# Substitutions in a minibinder against a *Nitrospira* peptidoglycan-associated protein

The target was the peptidoglycan-associated protein of an unclassified *Nitrospira*, possibly a single domain of it.

Target sequence: MAEPKMEIAKLEPSDFVPEEPEPSPPAPEPVPDRAADSGLADVFFDFDEYAIRPDARPILEKDAELLKKTYKDSGVLIEGHCDERGTVEYNLELGKRRAQAVKDYLVDLGIEESRIRIVSYGKERPFCTESEPSCWKQNRRGHFVRQ

Starting binder: SLLKELKKQYNINKKILKKLHVIAKALKKEADEAEEDEEKAGKLEKIAEAIWYIYMKLDDENDLLEFEIKQEKEREKKEKQ

The two are predicted to dock like this:
Amino acid sequence: MAEPKMEIAKLEPSDFVPEEPEPSPPAPEPVPDRAADSGLADVFFDFDEYAIRPDARPILEKDAELLKKTYKDSGVLIEGHCDERGTVEYNLELGKRRAQAVKDYLVDLGIEESRIRIVSYGKERPFCTESEPSCWKQNRRGHFVRQ
Amino acid sequence: SLLKELKKQYNINKKILKKLHVIAKALKKEADEAEEDEEKAGKLEKIAEAIWYIYMKLDDENDLLEFEIKQEKEREKKEKQ
Repeated sequence: MAEPKMEIAKLEPSDFVPEEPEPSPPAPEPVPDRAADSGLADVFFDFDEYAIRPDARPILEKDAELLKKTYKDSGVLIEGHCDERGTVEYNLELGKRRAQAVKDYLVDLGIEESRIRIVSYGKERPFCTESEPSCWKQNRRGHFVRQ
Repeated sequence: SLLKELKKQYNINKKILKKLHVIAKALKKEADEAEEDEEKAGKLEKIAEAIWYIYMKLDDENDLLEFEIKQEKEREKKEKQ
């Protein structure tokens, strides 16, 4: 397993650990996937990074323009997603940081903070399930859902 | 030209990525075939993971190069107008 560059010392999803006999902790409640015809484009992240890539900046500028004009009365949910590499707990935190970075960028572009919610799915809601680099890239994203 | 240099580096990296992919897959296969020898399998998997780490960093660099190539094509097009 590759060592993360941006490892946050001690990921703390909770000091409480679910009961050992269960194979996995409870998944976060699914968020409705309602982004039809929104035109809000997802942004992608480098491996083990949560920084906004240079190529994501013009994408987010377009997303912000849509939120200011076309969708001025809508809220938006930003989902943070990760590839399968690393622990569930590590990727929940990484996804949170990715979603937060996107939110912060949109706020800097003039979107009201109260219009933006974030959630992290870590590696628990993959867009692509193959164990190949091209598939891992597809999972490293900030995904927009209009609300 | 800058564009020619960017494309050259991109193509060099693509060749390296292909080799790293082949190596990582071969190491994983060898690790799977050595299941009875857990120490050998574990060492091979650690090496494969190191190769995947390098692969992903280089692949991210090529994503950036691809973006820069696009930007430089647009810049050269505007200079010729």

All structures and binding changes reported here were predicted by computation, not observed experimentally.

## 1. Leu27→Ser

Leu27, in the binder's first helix, made no steady contact with the target. The Leu27→Ser form was predicted to perform better than the starting design and became the template, the design on which later substitutions were made. Ser27 made no steady contact either. The pose shifted, but the contacts did not explain the gain.

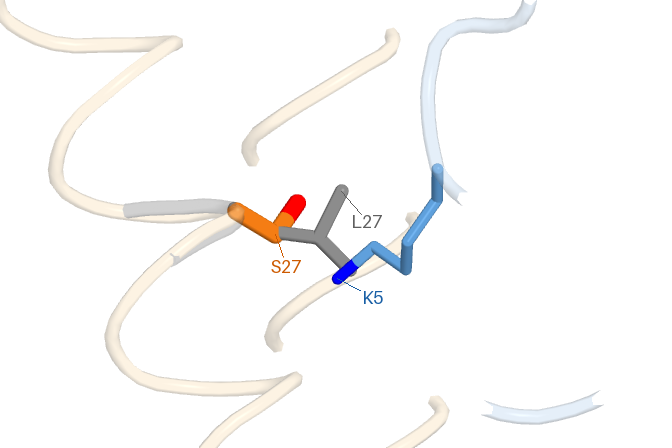
Leu27→Ser with target Lys5, showing the old side chain in gray, the new one in orange and the target in blue. Throughout, dashed lines are the polar contacts of just the one model drawn; a bond that most other predictions lack is treated as absent in the text.

## 2. Ile47→Lys

Binder Ile47, in the second helix, had no lasting target contact. In the Ile47→Lys variant, the modelled interaction was strengthened, and the substitution was carried forward. The lysine found no partner and the pose moved, so the benefit was presumably indirect.

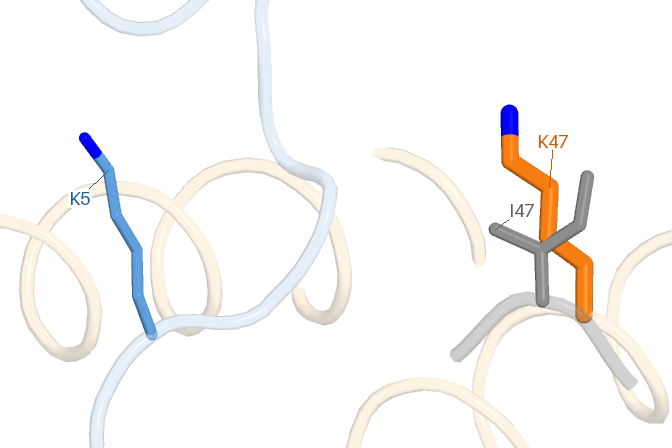
Ile47→Lys with target Lys5.

## 3. Leu64→Ile

Leu64, in the binder's second helix, rested against target Pro54. Leu64→Ile yielded a binder predicted to grip far less firmly than the template. Ile64 still reached Pro54, but the pose changed and binder Asp63 moved away from target Asp46. Isoleucine branches closer to the backbone than leucine and may have fitted this spot poorly.

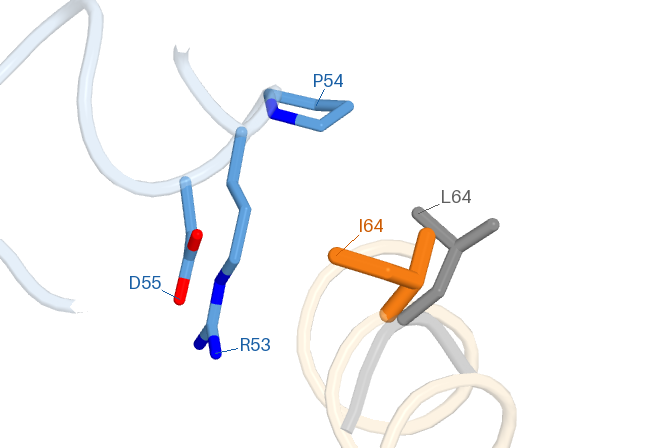
Leu64→Ile with target Arg53, Pro54 and Asp55.

## 4. Ile16→Arg + Asp63→Lys

First-helix Ile16 lay against target Lys5. Second-helix Asp63 formed salt bridges with target Arg53 and Lys137, while sitting near the like-charged target Asp46. The pair of substitutions left the binder with much lower predicted affinity, and no reliable pose emerged. Both put positive charge where basic target residues had been close, so repulsion was plausible, though neither was tested alone.

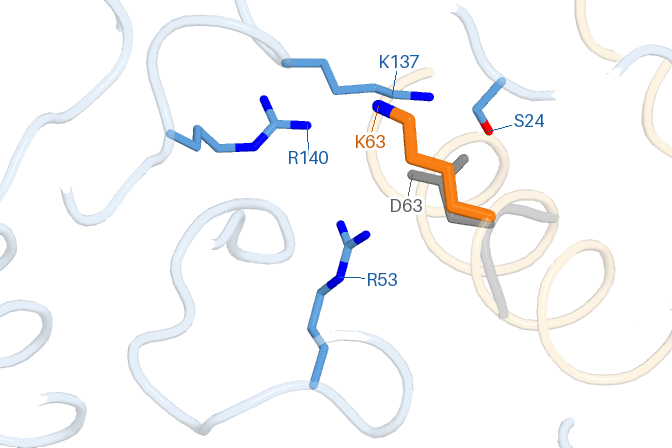
Asp63→Lys overlaid on the template's pose, with target Ser24, Arg53, Lys137 and Arg140.

## 5. Phe67→Arg

Binder Phe67, in the second helix, covered target Pro54 and Asp55. The Phe67→Arg form performed far worse than the template in the prediction and could not be placed with confidence. Although arginine might have paired with Asp55, the site probably depended on a flat ring lying against the proline.

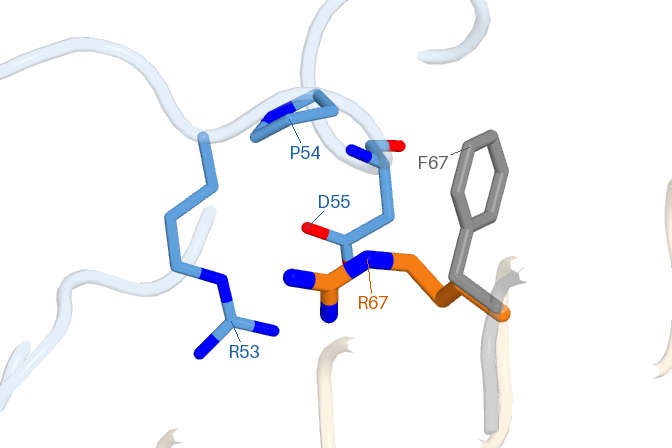
Phe67→Arg overlaid on the template's pose, with target Arg53, Pro54 and Asp55.

## 6. Glu61→Ile

Second-helix Glu61 did not steadily engage the target. In the Glu61→Ile variant, the computed interaction was weakened. Ile61 also stayed clear of the target, and the pose shifted, with no contact accounting for the loss.

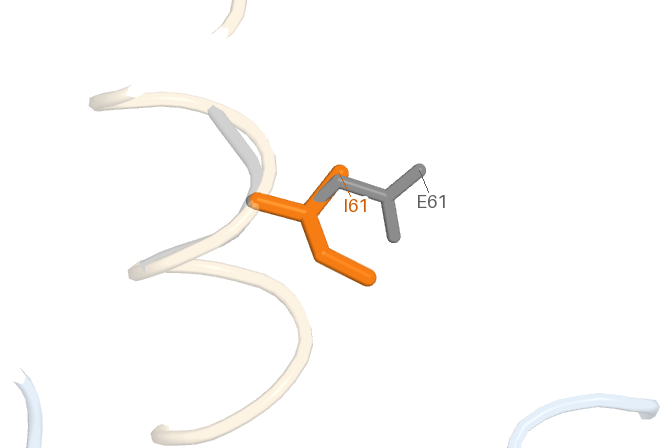
Close-up of Glu61→Ile, with no target residue near enough to draw.

## 7. His21→Tyr + Met56→Asp

First-helix His21 hydrogen-bonded to target Glu132 and touched Pro133. Second-helix Met56 packed against target Phe47, Arg85 and Trp136. Together, the substitutions yielded a binder expected to grip more firmly, and it became the template.

In the shifted pose, Tyr21 kept both histidine contacts and added packing against Glu132. Asp56 gave up Trp136 but retained Phe47 and formed a salt bridge with Arg85, while binder Glu49 lost its own bridge to that arginine. Either the added packing or the relocated charge pair could have supplied the gain.

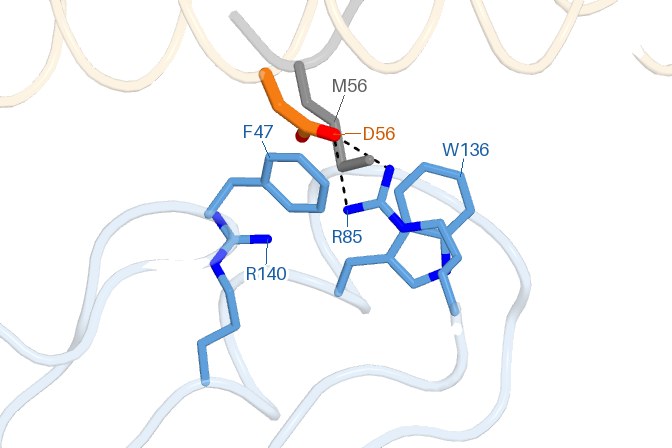
Met56→Asp with target Phe47, Arg85, Trp136 and Arg140.

## 8. Lys70→Glu

Lys70, in the binder's second helix, had no regular partner on the target. Lys70→Glu left predicted affinity about the same and was not retained. Glu70 gained no contact, which suggested that charge mattered little here. The pose moved, and binder Tyr21 stopped packing against target Glu132.

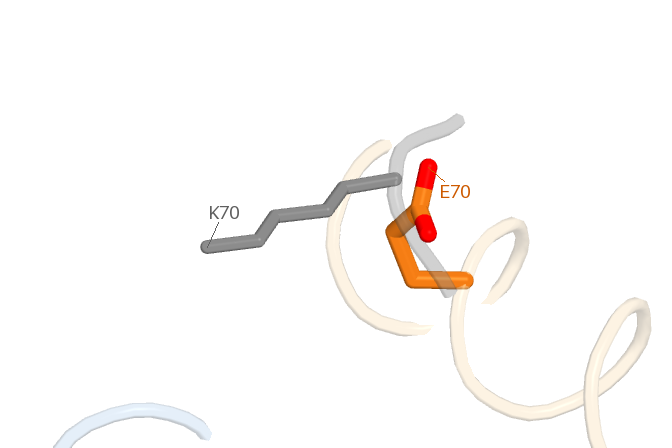
Close-up of Lys70→Glu, with no target residue within drawing range.

## 9. Ile23→Val

First-helix Ile23 only grazed target Leu11. The Ile23→Val form was predicted to perform on a par with the template, which stayed in place. The shorter valine lost that marginal contact, which apparently contributed little.

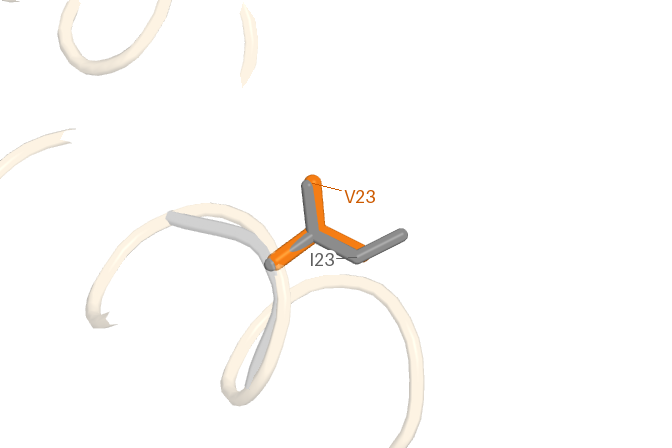
Close-up of Ile23→Val, with no target residue close by.

## 10. Lys15→Glu + Tyr21→Glu

In the binder's first helix, Lys15 had no steady partner, while Tyr21 hydrogen-bonded to target Glu132 and packed against it and Pro133. In the double variant, the modelled interaction was weakened. Glu15 made no contact, Glu21 merely brushed Pro133, and binder Lys25 lost its salt bridge to Glu132 as the pose shifted. An acid in place of the ring beside Glu132 was the likelier cause, although it was not isolated.

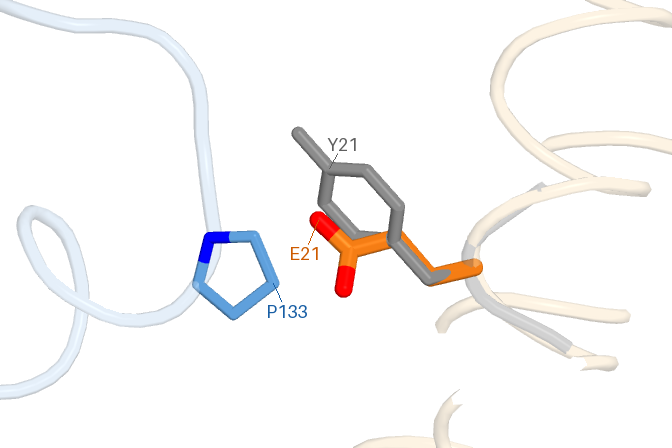
Tyr21→Glu with target Pro133.

## 11. Lys15→Arg

Binder Lys15 lay outside the steady interface. Lys15→Arg yielded a binder predicted to grip about as firmly as the template and was not adopted. Arginine preserved the charge and likewise found no partner, consistent with a neutral exchange.

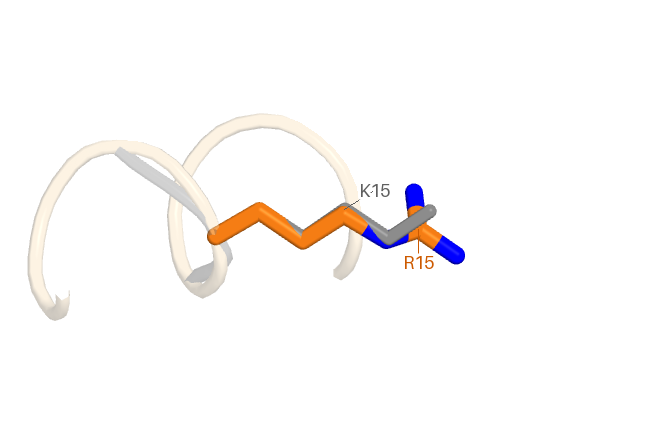
Close-up of Lys15→Arg, with no target residue near enough to draw.

## 12. Phe67→Trp

Binder Phe67 lay over target Pro54 and Asp55. Phe67→Trp made the binder neither more nor less sticky in the model, and phenylalanine was kept. Trp67 maintained both contacts, although the pose shifted and binder Asp63 lost its bridge to target Arg53. Set beside the arginine result, this suggested a preference for an aromatic ring, with no advantage from a larger one.

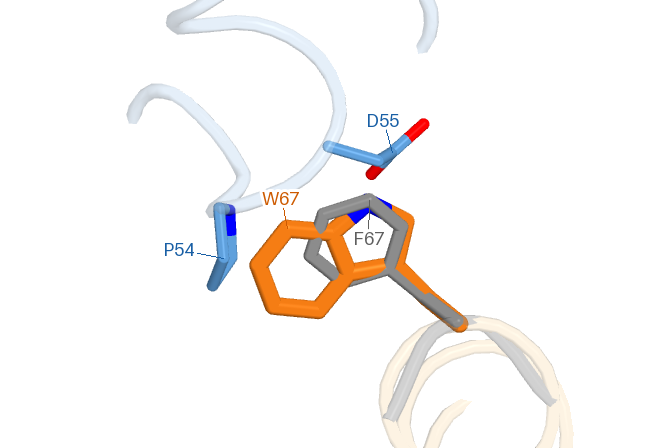
Phe67→Trp with target Pro54 and Asp55.

## 13. Leu20→Trp + Tyr55→Ile

First-helix Leu20 contacted target Ile8, and second-helix Tyr55 leaned on target Pro133. The doubly substituted form was predicted to perform far worse than the template, and no dependable pose was found. Tryptophan may have crowded Ile8, or isoleucine may have failed to replace the ring against the proline; the two effects could not be separated.

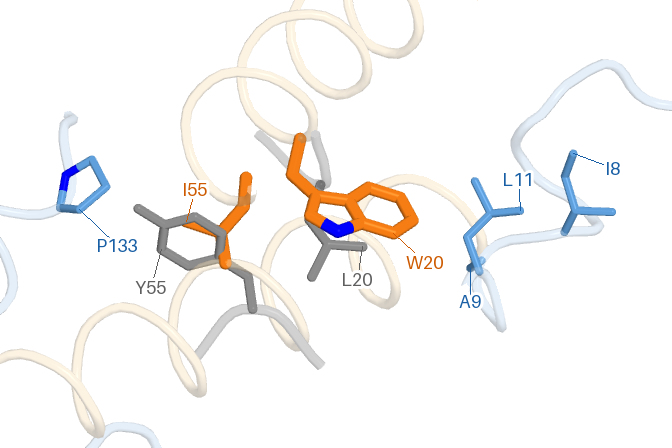
Leu20→Trp + Tyr55→Ile with target Ile8, Ala9, Leu11 and Pro133.

## 14. Tyr21→Phe

Binder Tyr21 contacted target Glu132 and Pro133, hydrogen-bonding to the former. In the Tyr21→Phe variant, the computed interaction was weakened. Phe21 made only slight contact with Pro133 in a shifted pose, and the bridge from binder Lys25 to Glu132 disappeared. Because only a hydroxyl had been removed, its hydrogen bond probably helped anchor this part of the helix.

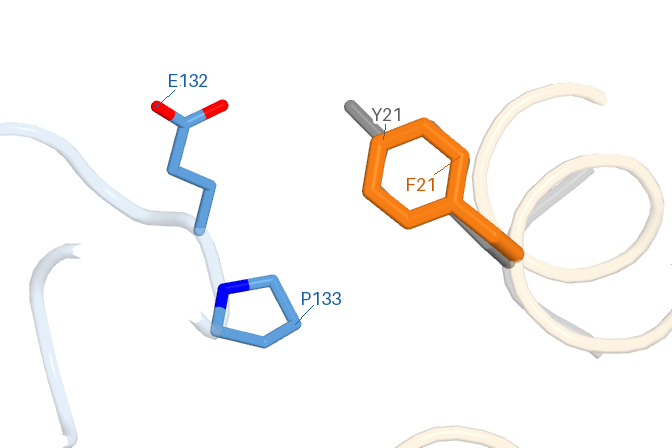
Tyr21→Phe with target Glu132 and Pro133.

## 15. Ile12→Tyr + Glu66→Ile

Neither first-helix Ile12 nor second-helix Glu66 touched the target consistently. The combination yielded a binder with about the same expected grip as the template and was not carried forward. Neither new side chain made a steady contact, which fitted the neutral result. The pose moved, taking binder Asp63 away from target Asp46.

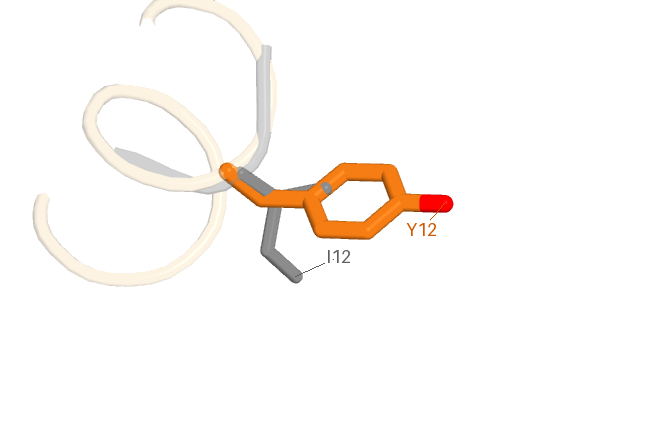
Close-up of Ile12→Tyr, with no target residue within drawing range.

## 16. Ile12→Leu + Asp60→Tyr

Binder Ile12 had no steady partner. Second-helix Asp60 formed a salt bridge with target Arg140, hydrogen-bonded to the backbone of target Phe47 and lay against target Asp46 despite their like charges. The two substitutions sharply lowered predicted affinity.

Leu12 made no contact. In the altered pose, Tyr60 packed against target Asp46 and Arg53, and binder Asp63 also packed against Arg53, but both polar bonds at position 60 were gone. Their loss was the probable cause, although Asp60→Tyr was not tested alone.

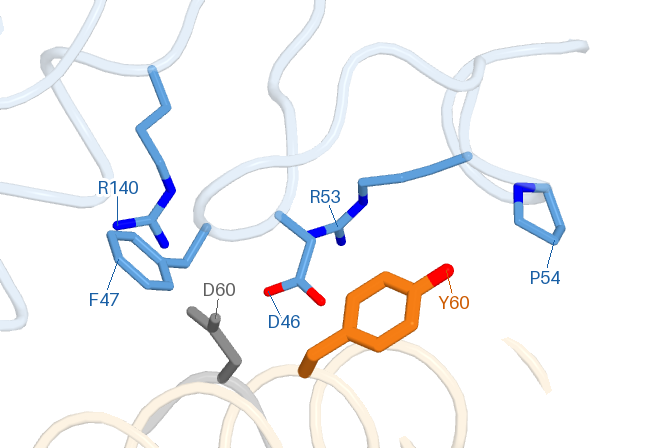
Asp60→Tyr with target Asp46, Phe47, Arg53, Pro54 and Arg140.

## 17. Asp56→Asn

Binder Asp56 touched target Phe47 and formed a salt bridge with target Arg85. The Asp56→Asn form performed worse than the template in the model. The pose shifted, and Asn56 still touched Phe47 but held Arg85 through only a hydrogen bond. As the two side chains are nearly the same size, the loss was most likely due to the missing charge.

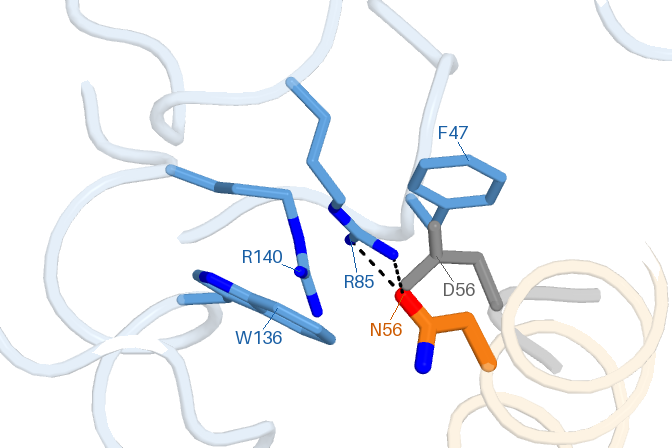
Asp56→Asn with target Phe47, Arg85, Trp136 and Arg140.

## 18. Tyr21→Glu + Lys46→Ile

Binder Tyr21 engaged target Glu132 and Pro133, while second-helix Lys46 had no lasting contact. In this variant, the predicted interaction was weakened. The pose shifted, Ile46 remained unengaged, and Glu21 sat near the like-charged Glu132 without the tyrosine's hydrogen bond or packing. This agreed with round 10, though glutamate was again not tested alone.

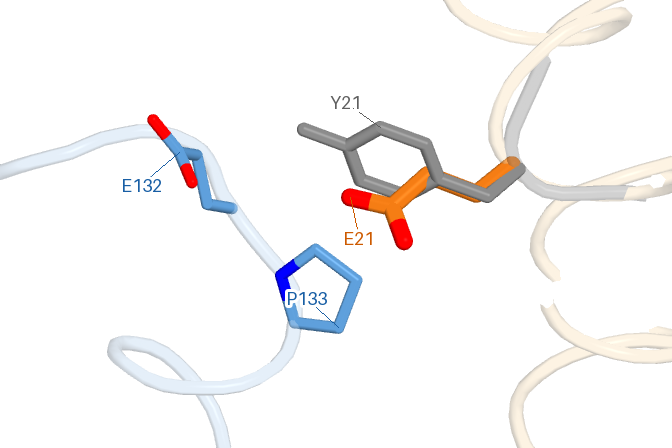
Tyr21→Glu with target Glu132 and Pro133.

## 19. Val22→Ala

First-helix Val22 made no steady target contact. Val22→Ala yielded a binder predicted to grip about as firmly as the template and was not retained. In the shifted pose Ala22 touched target Phe16, but this new contact brought no evident benefit.

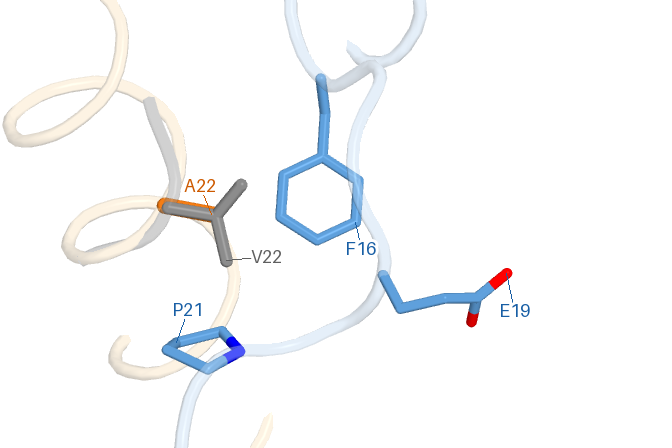
Val22→Ala with target Phe16, Glu19 and Pro21.

## Final design and the target's preferences

The best design was the template from round 7, carrying His21→Tyr + Leu27→Ser + Ile47→Lys + Met56→Asp. Its predicted binding was far better than that of the starting design, and its interface was modelled with confidence.

Final binder: SLLKELKKQYNINKKILKKLYVIAKASKKEADEAEEDEEKAGKLEKKAEAIWYIYDKLDDENDLLEFEIKQEKEREKKEKQ

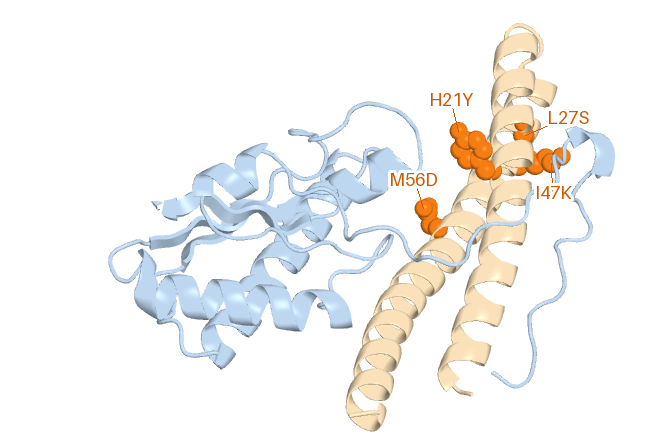
The final complex, with the target in pale blue, the binder in pale orange and the substituted side chains as orange spheres.

The predictions favored a row of acidic residues along the binder's second helix, facing basic target residues. Asp56 paired with Arg85, Asp60 with Arg140, and Asp63 with Arg53 and Lys137. Asp59, which was never varied, also paired with Lys137. Variants that removed or reversed a charge in this row lost predicted affinity, although only position 56 was tested alone.

Nonpolar packing flanked these charges. At target Pro54, the predictions favored leucine over isoleucine at binder position 64, and an aromatic ring over arginine at 67. Binder Trp52 covered target Pro133 and Trp136, and binder Tyr53 met target Phe47, but neither was varied. Binder Leu20 and Tyr55 contacted target Ile8 and Pro133, respectively, and replacing both together was strongly disfavored.

On the first helix, the predictions favored a ring at position 21 that could hydrogen-bond to target Glu132, supported by the salt bridge from binder Lys25; phenylalanine and glutamate appeared unsuitable at 21. Positions without steady contacts were often tolerant, but the predicted gains from Ser27 and Lys47 and the loss from Ile61 showed that they could still matter.